Researcher: The target is an ATP-binding protein from Paracoccaceae, possibly a single domain of it, and the binder is a nanobody.

Target: MRDSFSVTFLASETEARERVCAVAQRLRRAGIATERAGEIELTLAEAVNNVVEHAYAGAAPGPVRLCCDLDGRRLGVRICDLGLALPEGRPPRGKAADLSCPRADLPEGGFGWFLIRAFASSVRYDRCRGRNVLALRFDL

Starting nanobody: EVQLVESGGGQVETGGSLRLSCQASGSLDDLFAVAWFRQRPGKEREFVATIIIDSDLITYGSSVKGRFTISRDNAKSTVYLQMNSLKPEDTAVYYCYAMQNFSDSWGQGTQVTVSS

A model of the two together, with the target as the first chain:
């Protein structure tokens, strides 16, 4: 069964957390295994955190749209914002980290992209009419 | 899906002012955010200003902050861009953009030309 849903929110820490949590809950209600929903939740949290910290850096928080398209085999997620382009026009490769270390020792930014690439089956970034669109795909 | 119609573009001398209007086909309260973008000659489309409808939170691009002001009039379903202290580098096609949950809407654009 196909399910498409979308949320729009302000790129603030509080709103980002609430919306990502709500998406994860919706995945679990759709029958996605708890562990997989948690991996996706963590991945989306890192992706949206990049918007909070980077796209609108030095300005008031701006709008974000998160669109999800769920079918029985895949989840597609598109995250759209109006802010600054990613450095070098593409997502960083990321830096692996020892997940057993305290969070304070994890590398900023680089570890987030490593997580995104580790849990998503594909990562695409497009700059379209001055907007950023990050497209993630998850095999379920 | 909302329709957006821009107006108010034209030619103006350096240092002049223009006010752009973006009229939406329905209530602004049905939108999450309205923004202005522009496309300067030879450049990609770039962010200028945005307003979050339910909170009136406003964000400006660095190149226009202090010179441009975004505002709205709900009764007229209209968002404005007041452009002051215009420079030749502000010459561009200006686009109105609306963000909703499942759709983006763009206006057709209005030309602003700033002569020296």
């Amino acid at each position: 069964m196909r399910d498409s849903f979308s949320v729009t929110f302000l790129a603030s820490e509080t709103e980002a957390r609430e919306r990502v949590c709500a998406v994860a809950q919706r995945l679990r209600r759709a029958g996605i295994a708890t562990e997989r929903a948690g991996e996706i939740e963590l991945t989306l949290a890192e992706a949206v955190n990049n918007v909070v910290e980077h796209a609108y850096a030095g300005a008031a928080p701006g709008p974000v749209r998160l669109c999800c398209d769920l079918d029985g085999r895949r989840l597609g997620v598109r995250i759209c914002d109006l802010g600054l382009a990613l450095p070098e026009g593409r997502p960083p490769r990321g830096k692996a980290a020892d997940l057993s270390c305290p969070r304070a020792d994890l590398p900023e930014g680089g570890f987030g992209w490593f997580l995104i690439r580790a849990f998503a089956s594909s990562v695409r970034y497009d700059r379209c009419r001055g907007r950023n669109v990050l497209a993630l795909r998850f095999d379920l | 899906e909302v329709q957006l119609v821009e107006s108010g573009g034209g030619q103006v001398e350096t240092g002049g002012s223009l006010r752009l209007s973006c009229q939406a086909s329905g209530s602004l309260d049905d939108l999450f955010a309205v923004a202005w973008f522009r496309q300067r000659p030879g450049k990609e489309r770039e962010f200028v200003a945005t307003i979050i409808i339910d909170s009136d939170l406003i964000t400006y691009g660095s190149s226009v902050k202090g010179r441009f002001t975004i505002s709205r009039d709900n009764a007229k379903s209209t968002v404005y861009l007041q452009m002051n202290s215009l420079k030749p580098e502000d010459t561009a096609v200006y686009y109105c953009y609306a963000m909703q949950n499942f759709s983006d809407s763009w206006g057709q654009g209005t030309q602003v030309t700033v002569s020296s």

What is the site like?

Modeller: It is a face of strands and adjoining loops, including target T8, L10, P63, R65, L82 and R131. Every contact and binding effect here is predicted from modelled structures, not measured. Numbering runs sequentially along each chain, without an antibody scheme, and all substitutions are in the nanobody.

Researcher: In CDR1, F32 rests on target T8, F9 and P63, while L57 in CDR2 meets target L10, A60 and P61. Does F32L/L57Q strengthen or weaken the complex?

Modeller: It is predicted to weaken it, so the start remains our working design. The mutant has no reliable placement on the target. Both substitutions could reduce nonpolar packing, but their effects cannot be separated.

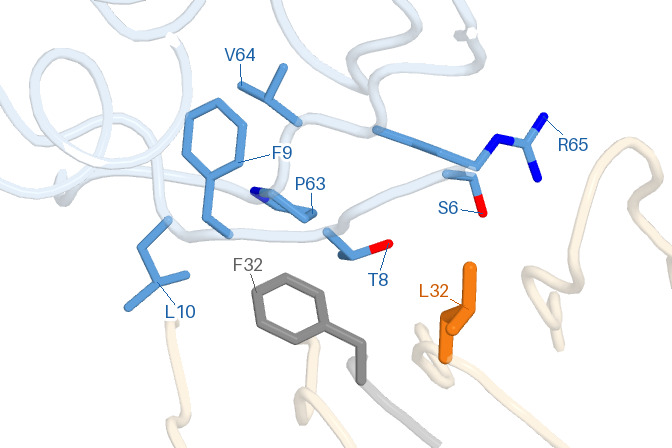
F32L, with the old side chain gray, the new one orange, and target residues including T8, F9 and P63 blue. Here and below, any dashes link polar atoms that lie close in one sampled model; the text counts only contacts that most of the models share.

Researcher: I52 in CDR2 lies against target L10 and P63. Should I prioritize I52V when choosing binders to make?

Modeller: There is no particular reason to: predicted binding is about the same, and the working design stays. Valine keeps both contacts, and binder T50 now reaches target P63. A smaller branched side chain seems sufficient here.

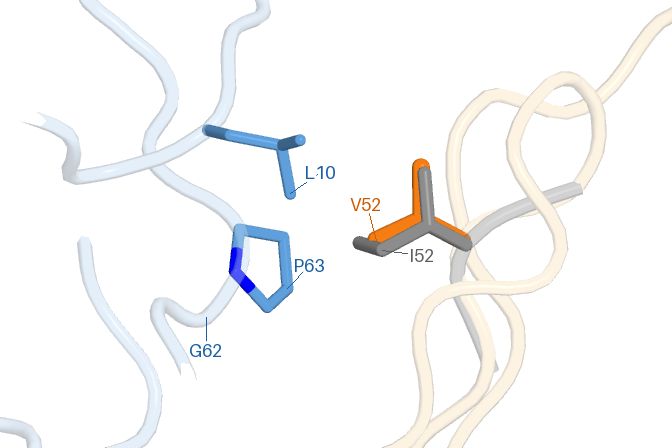
I52V beside target L10, G62 and P63.

Researcher: Y97, at the base of CDR3, packs against target L82 and R131. How does the Y97D mutant bind compared with the working design?

Modeller: Far more weakly in the prediction, so it is dropped. No dependable bound arrangement emerges. Aspartate might seem a partner for arginine, but it probably cannot replace the ring's broad surface, and it puts a charge beside a leucine.

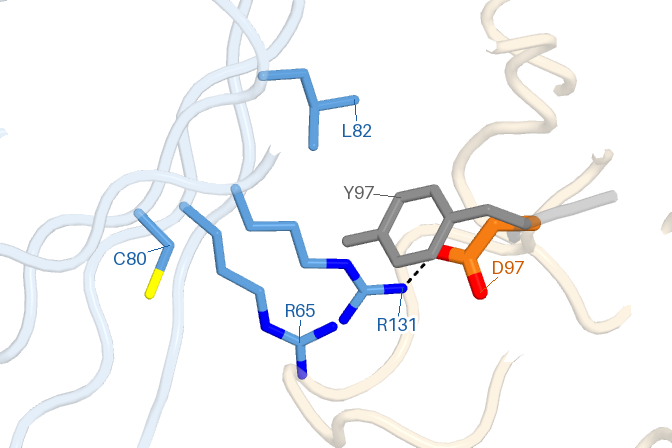
Y97D among target R65, C80, L82 and R131.

Researcher: I52V/S55V changes I52, on target L10 and P63, along with CDR2's S55, which has no steady contact. Is this mutant a poorer binder?

Modeller: No, it is predicted to be better, and it becomes the working design. V52 keeps its contacts, binder T50 again meets target P63, and V55 grazes target L10. Since I52V alone changes little, S55V likely supplies the gain, perhaps by extending the nonpolar patch, though so light a contact is a thin explanation.

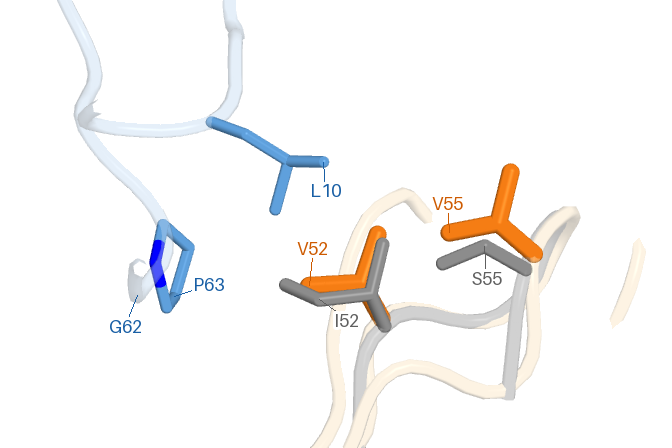
I52V/S55V near target L10, G62 and P63.

Researcher: N101 in CDR3 hydrogen-bonds to target T8 and, through its backbone, to target S6. Does N101P strengthen or weaken the complex?

Modeller: It strengthens the modelled complex and is carried forward. The bond to target T8 goes, while the backbone bond to S6 remains. Proline restricts backbone motion, so it may hold the loop in a shape suited to binding, outweighing the lost bond.

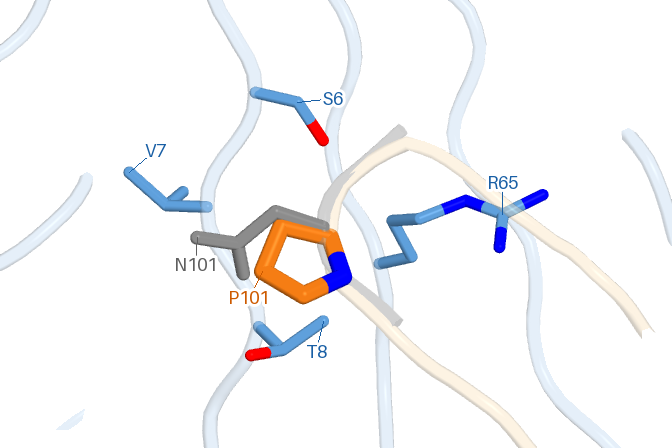
N101P beside target S6, T8 and R65.

Researcher: Back at binder F32, which covers target T8, F9 and P63, should I prioritize F32H?

Modeller: No, predicted binding falls sharply, so phenylalanine stays. Histidine touches target T8 and hydrogen-bonds to it, but leaves F9 and P63. Other contacts shift, with binder F37 losing target R131 and binder F47 losing target L82. A new hydrogen bond apparently cannot repay the lost nonpolar packing.

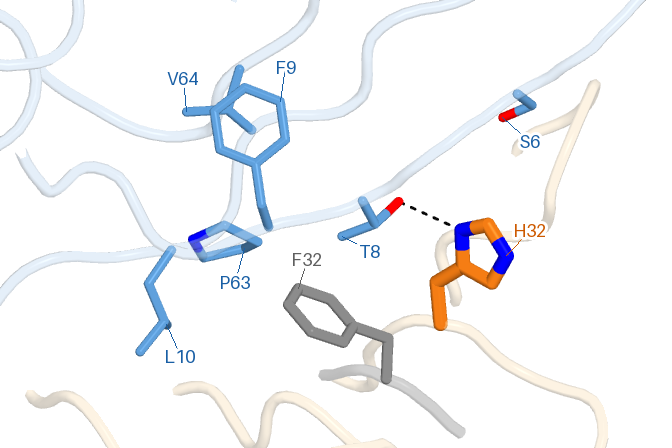
F32H near target T8, F9 and P63.

Researcher: Q100 in CDR3 makes a backbone hydrogen bond to target R65. Describe how Q100G binds compared with the working design.

Modeller: It is expected to bind more weakly and is set aside. Glycine keeps that bond, but binder P101 switches its backbone bond from target S6 to R65. Glycine's flexibility may unsettle the loop, so a residue can matter even when only its backbone makes contact.

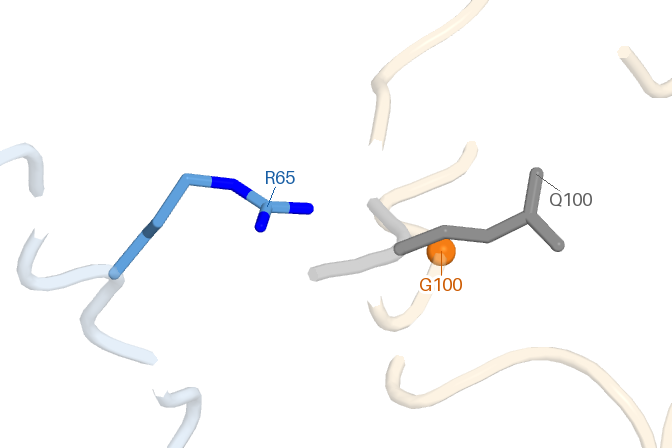
Q100G beside target R65.

Researcher: F102 in CDR3 sits on target F5 and S6. Is the F102I mutant a poorer binder?

Modeller: No, it is predicted to be roughly equivalent, and the working design stands. Isoleucine only brushes target R65. Binder T50 also loses target P63, and binder P101 its bond to target S6. The contacts do not explain why these losses cost so little.

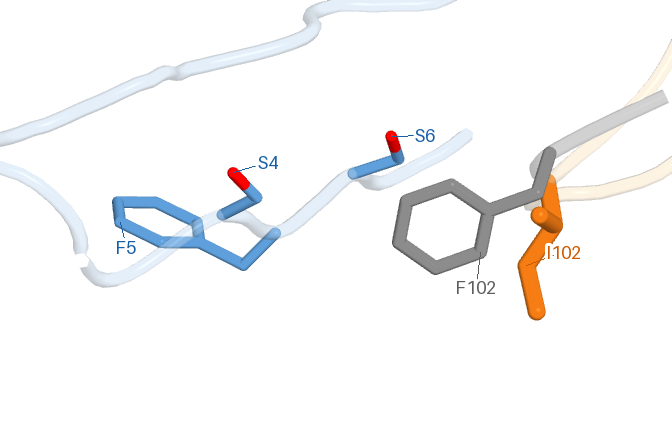
F102I near target S4, F5 and S6.

Researcher: T59 in CDR2 hydrogen-bonds to the backbone of target A60 and P61, and the backbone of CDR3's S103 bonds to target R65. Does T59L/S103N strengthen or weaken the complex?

Modeller: It weakens the predicted complex greatly and is not kept. N103 retains its bond. L59 lies against target Y56 and A59 without threonine's hydrogen bonds, and binder L57 loses target A60 and P61. Removing the threonine hydroxyl is a plausible cause, but this pair does not isolate it.

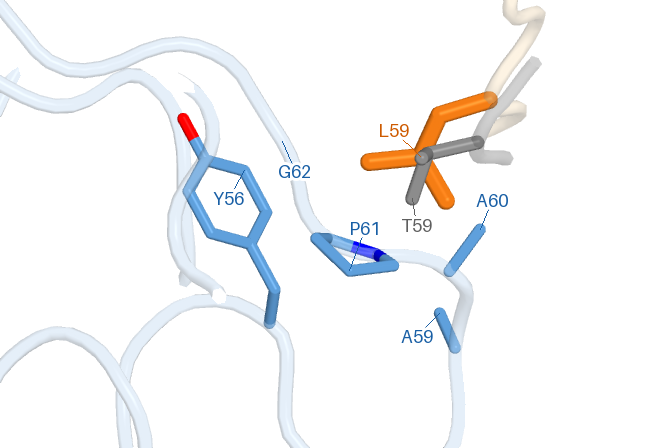
T59L beside target Y56, A59, A60 and P61.

Researcher: Given that backbone bond from binder S103 to target R65, should I prioritize S103T?

Modeller: Not especially: computed binding hardly changes, so serine stays. Threonine makes the same bond, which presumably depends little on the side chain.

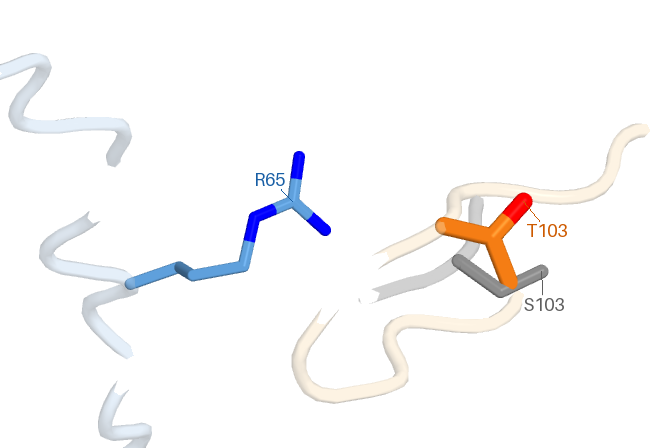
S103T next to target R65.

Researcher: D104 in CDR3 forms salt bridges with target R65 and R131. How does D104G compare with the working design?

Modeller: It is predicted to bind far more weakly and is discarded. Its position on the target is uncertain. Glycine removes the negative charge between two arginines, a likely cause, and may also loosen the loop.

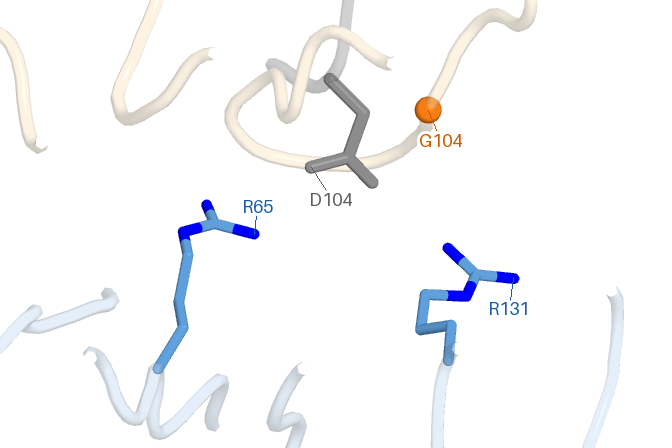
D104G with target R65 and R131.

Researcher: F102Y/D104S alters both the ring on target F5 and S6 and the aspartate bridging target R65 and R131. Is this mutant a poorer binder?

Modeller: Yes, much poorer by prediction, and neither substitution is kept. There is no trustworthy pose to read contacts from. Serine cannot form salt bridges, which fits the D104G result, although the tyrosine could contribute.

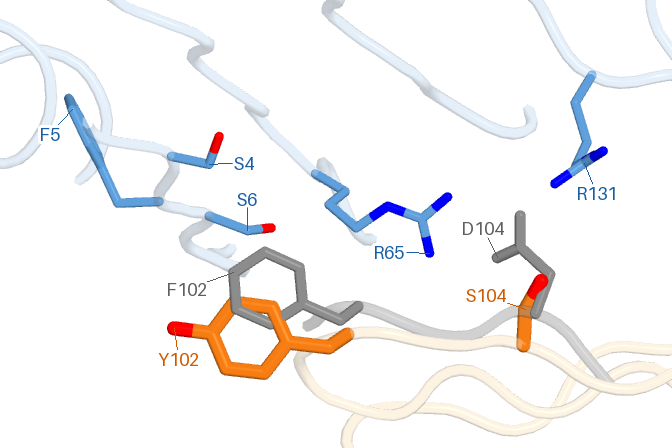
F102Y/D104S laid onto the earlier design's pose, near target F5, S6, R65 and R131.

Researcher: Binder F102 contacts target F5 and S6, and binder S103 bonds to target R65. Does F102V/S103Y strengthen or weaken the complex?

Modeller: Neither appreciably, in the prediction, so the working design is unchanged. V102 makes only glancing contact with target R65, and Y103 preserves the backbone bond. With F102I and S103T, this suggests that both positions tolerate varied side chains.

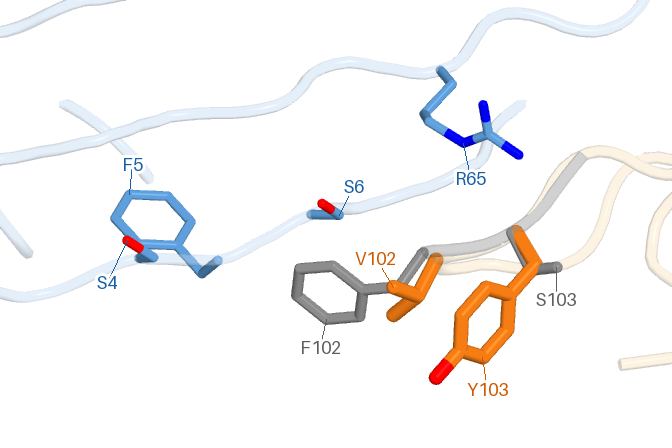
F102V/S103Y near target S4, F5, S6 and R65.

Researcher: Binder T59 bonds to the target loop's backbone at A60 and P61. Should I prioritize T59W?

Modeller: No, expected binding drops steeply, and threonine stays. The mutant cannot be placed with confidence. Tryptophan is probably too bulky here and, like the earlier leucine, lacks a short hydroxyl group to engage that backbone.

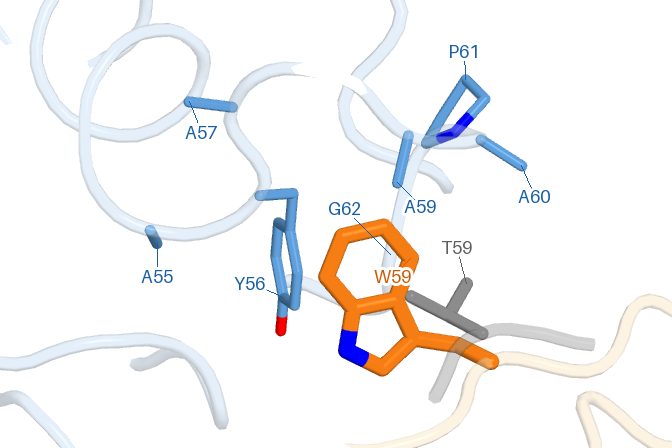
T59W beside target Y56, A59, A60 and P61.

Researcher: F32I replaces the ring lying on target T8, F9 and P63. Describe its binding relative to the working design.

Modeller: Modelled binding is weaker, so it is not adopted. Isoleucine keeps only target T8. Some contacts appear elsewhere, but binder T50 loses target P63, and binder L57 loses target A60 and P61. Alongside histidine and the leucine double mutant, this suggests the position needs both a broad ring and nonpolar character.

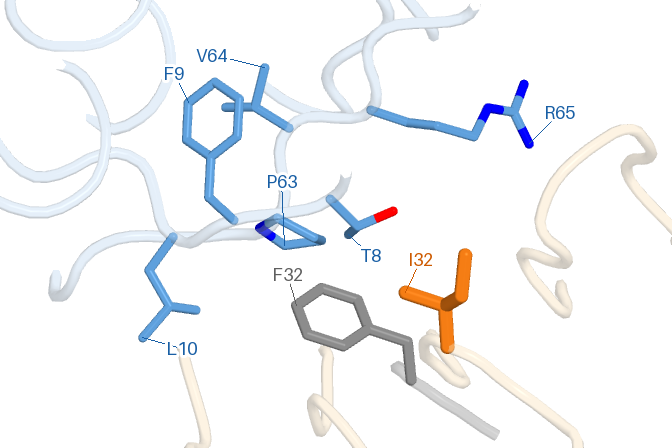
F32I near target T8, F9 and P63.

Researcher: I58 in CDR2 just skims target A60. Is the I58P mutant a poorer binder?

Modeller: No, it is predicted to bind better and becomes the working design. Proline skims the same residue, while binder L57 loses target P61. The contacts do not account for the gain, though proline might steady the backbone beside binder T59.

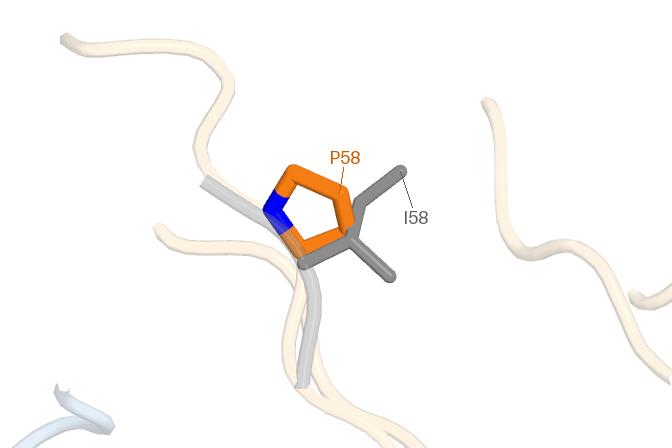
I58P, with no target residue close enough to be drawn.

Researcher: Binder Y97 rests against target L82 and R131, and binder S103 has its backbone bond to target R65. Does Y97K/S103A strengthen or weaken the complex?

Modeller: It is predicted to weaken it severely and is dropped. No convincing bound pose remains. Lysine removes the ring and brings positive charge near arginines. Given Y97D and the tolerance at binder position 103, it is the likelier cause, though it is not tested alone.

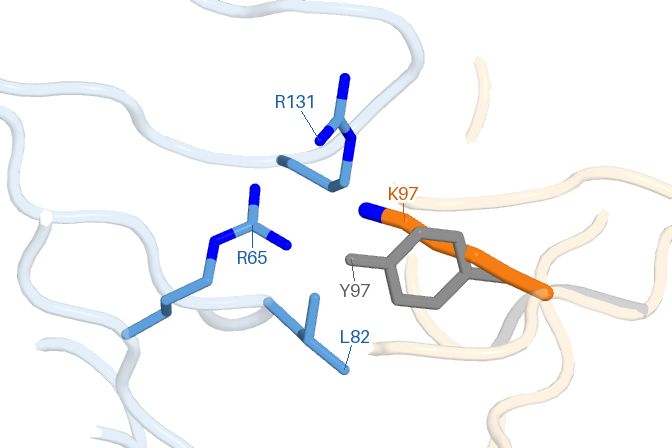
Y97K laid onto the earlier design's pose, near target R65, L82 and R131.

Researcher: Which design is best overall?

Modeller: The one carrying I52V/S55V/I58P/N101P. It is predicted to bind far better than the start, with a confidently modelled interface.

Final nanobody: EVQLVESGGGQVETGGSLRLSCQASGSLDDLFAVAWFRQRPGKEREFVATIVIDVDLPTYGSSVKGRFTISRDNAKSTVYLQMNSLKPEDTAVYYCYAMQPFSDSWGQGTQVTVSS

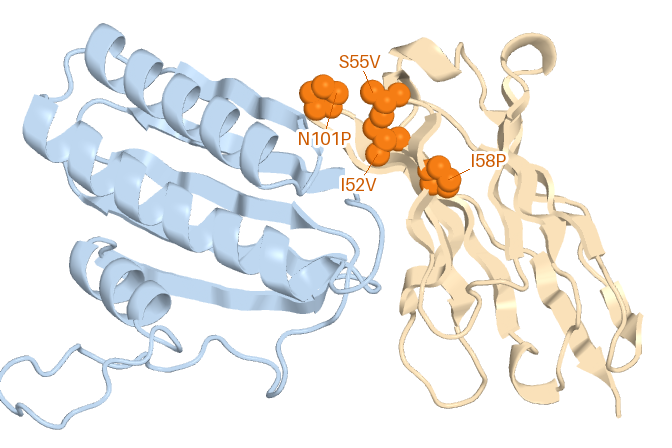
The whole final complex, with the target pale blue, the binder pale orange, and side chains that differ from the start as orange spheres.

Researcher: What does this target want from a binder?

Modeller: The predictions favor four anchors on the binder. F32 lays a nonpolar ring over target T8, F9 and P63, and T59 offers a small hydroxyl side chain to the target backbone at A60 and P61. Y97 sets an aromatic surface against target L82 and R131, and D104 supplies negative charge between target R65 and R131. Binder F37, M99 and W106 also pack against the site, but their preferences are untested.

Around the anchors, the predictions favor valine at binder position 55, seen together with V52, and prolines at 58 and 101, possibly for their stiffness. Binder positions 102 and 103 allow some variety. They argue against glycine at binder position 100, smaller or more polar residues at 32, bulk at 59, a charge in place of the ring at 97, and loss of the acid at 104.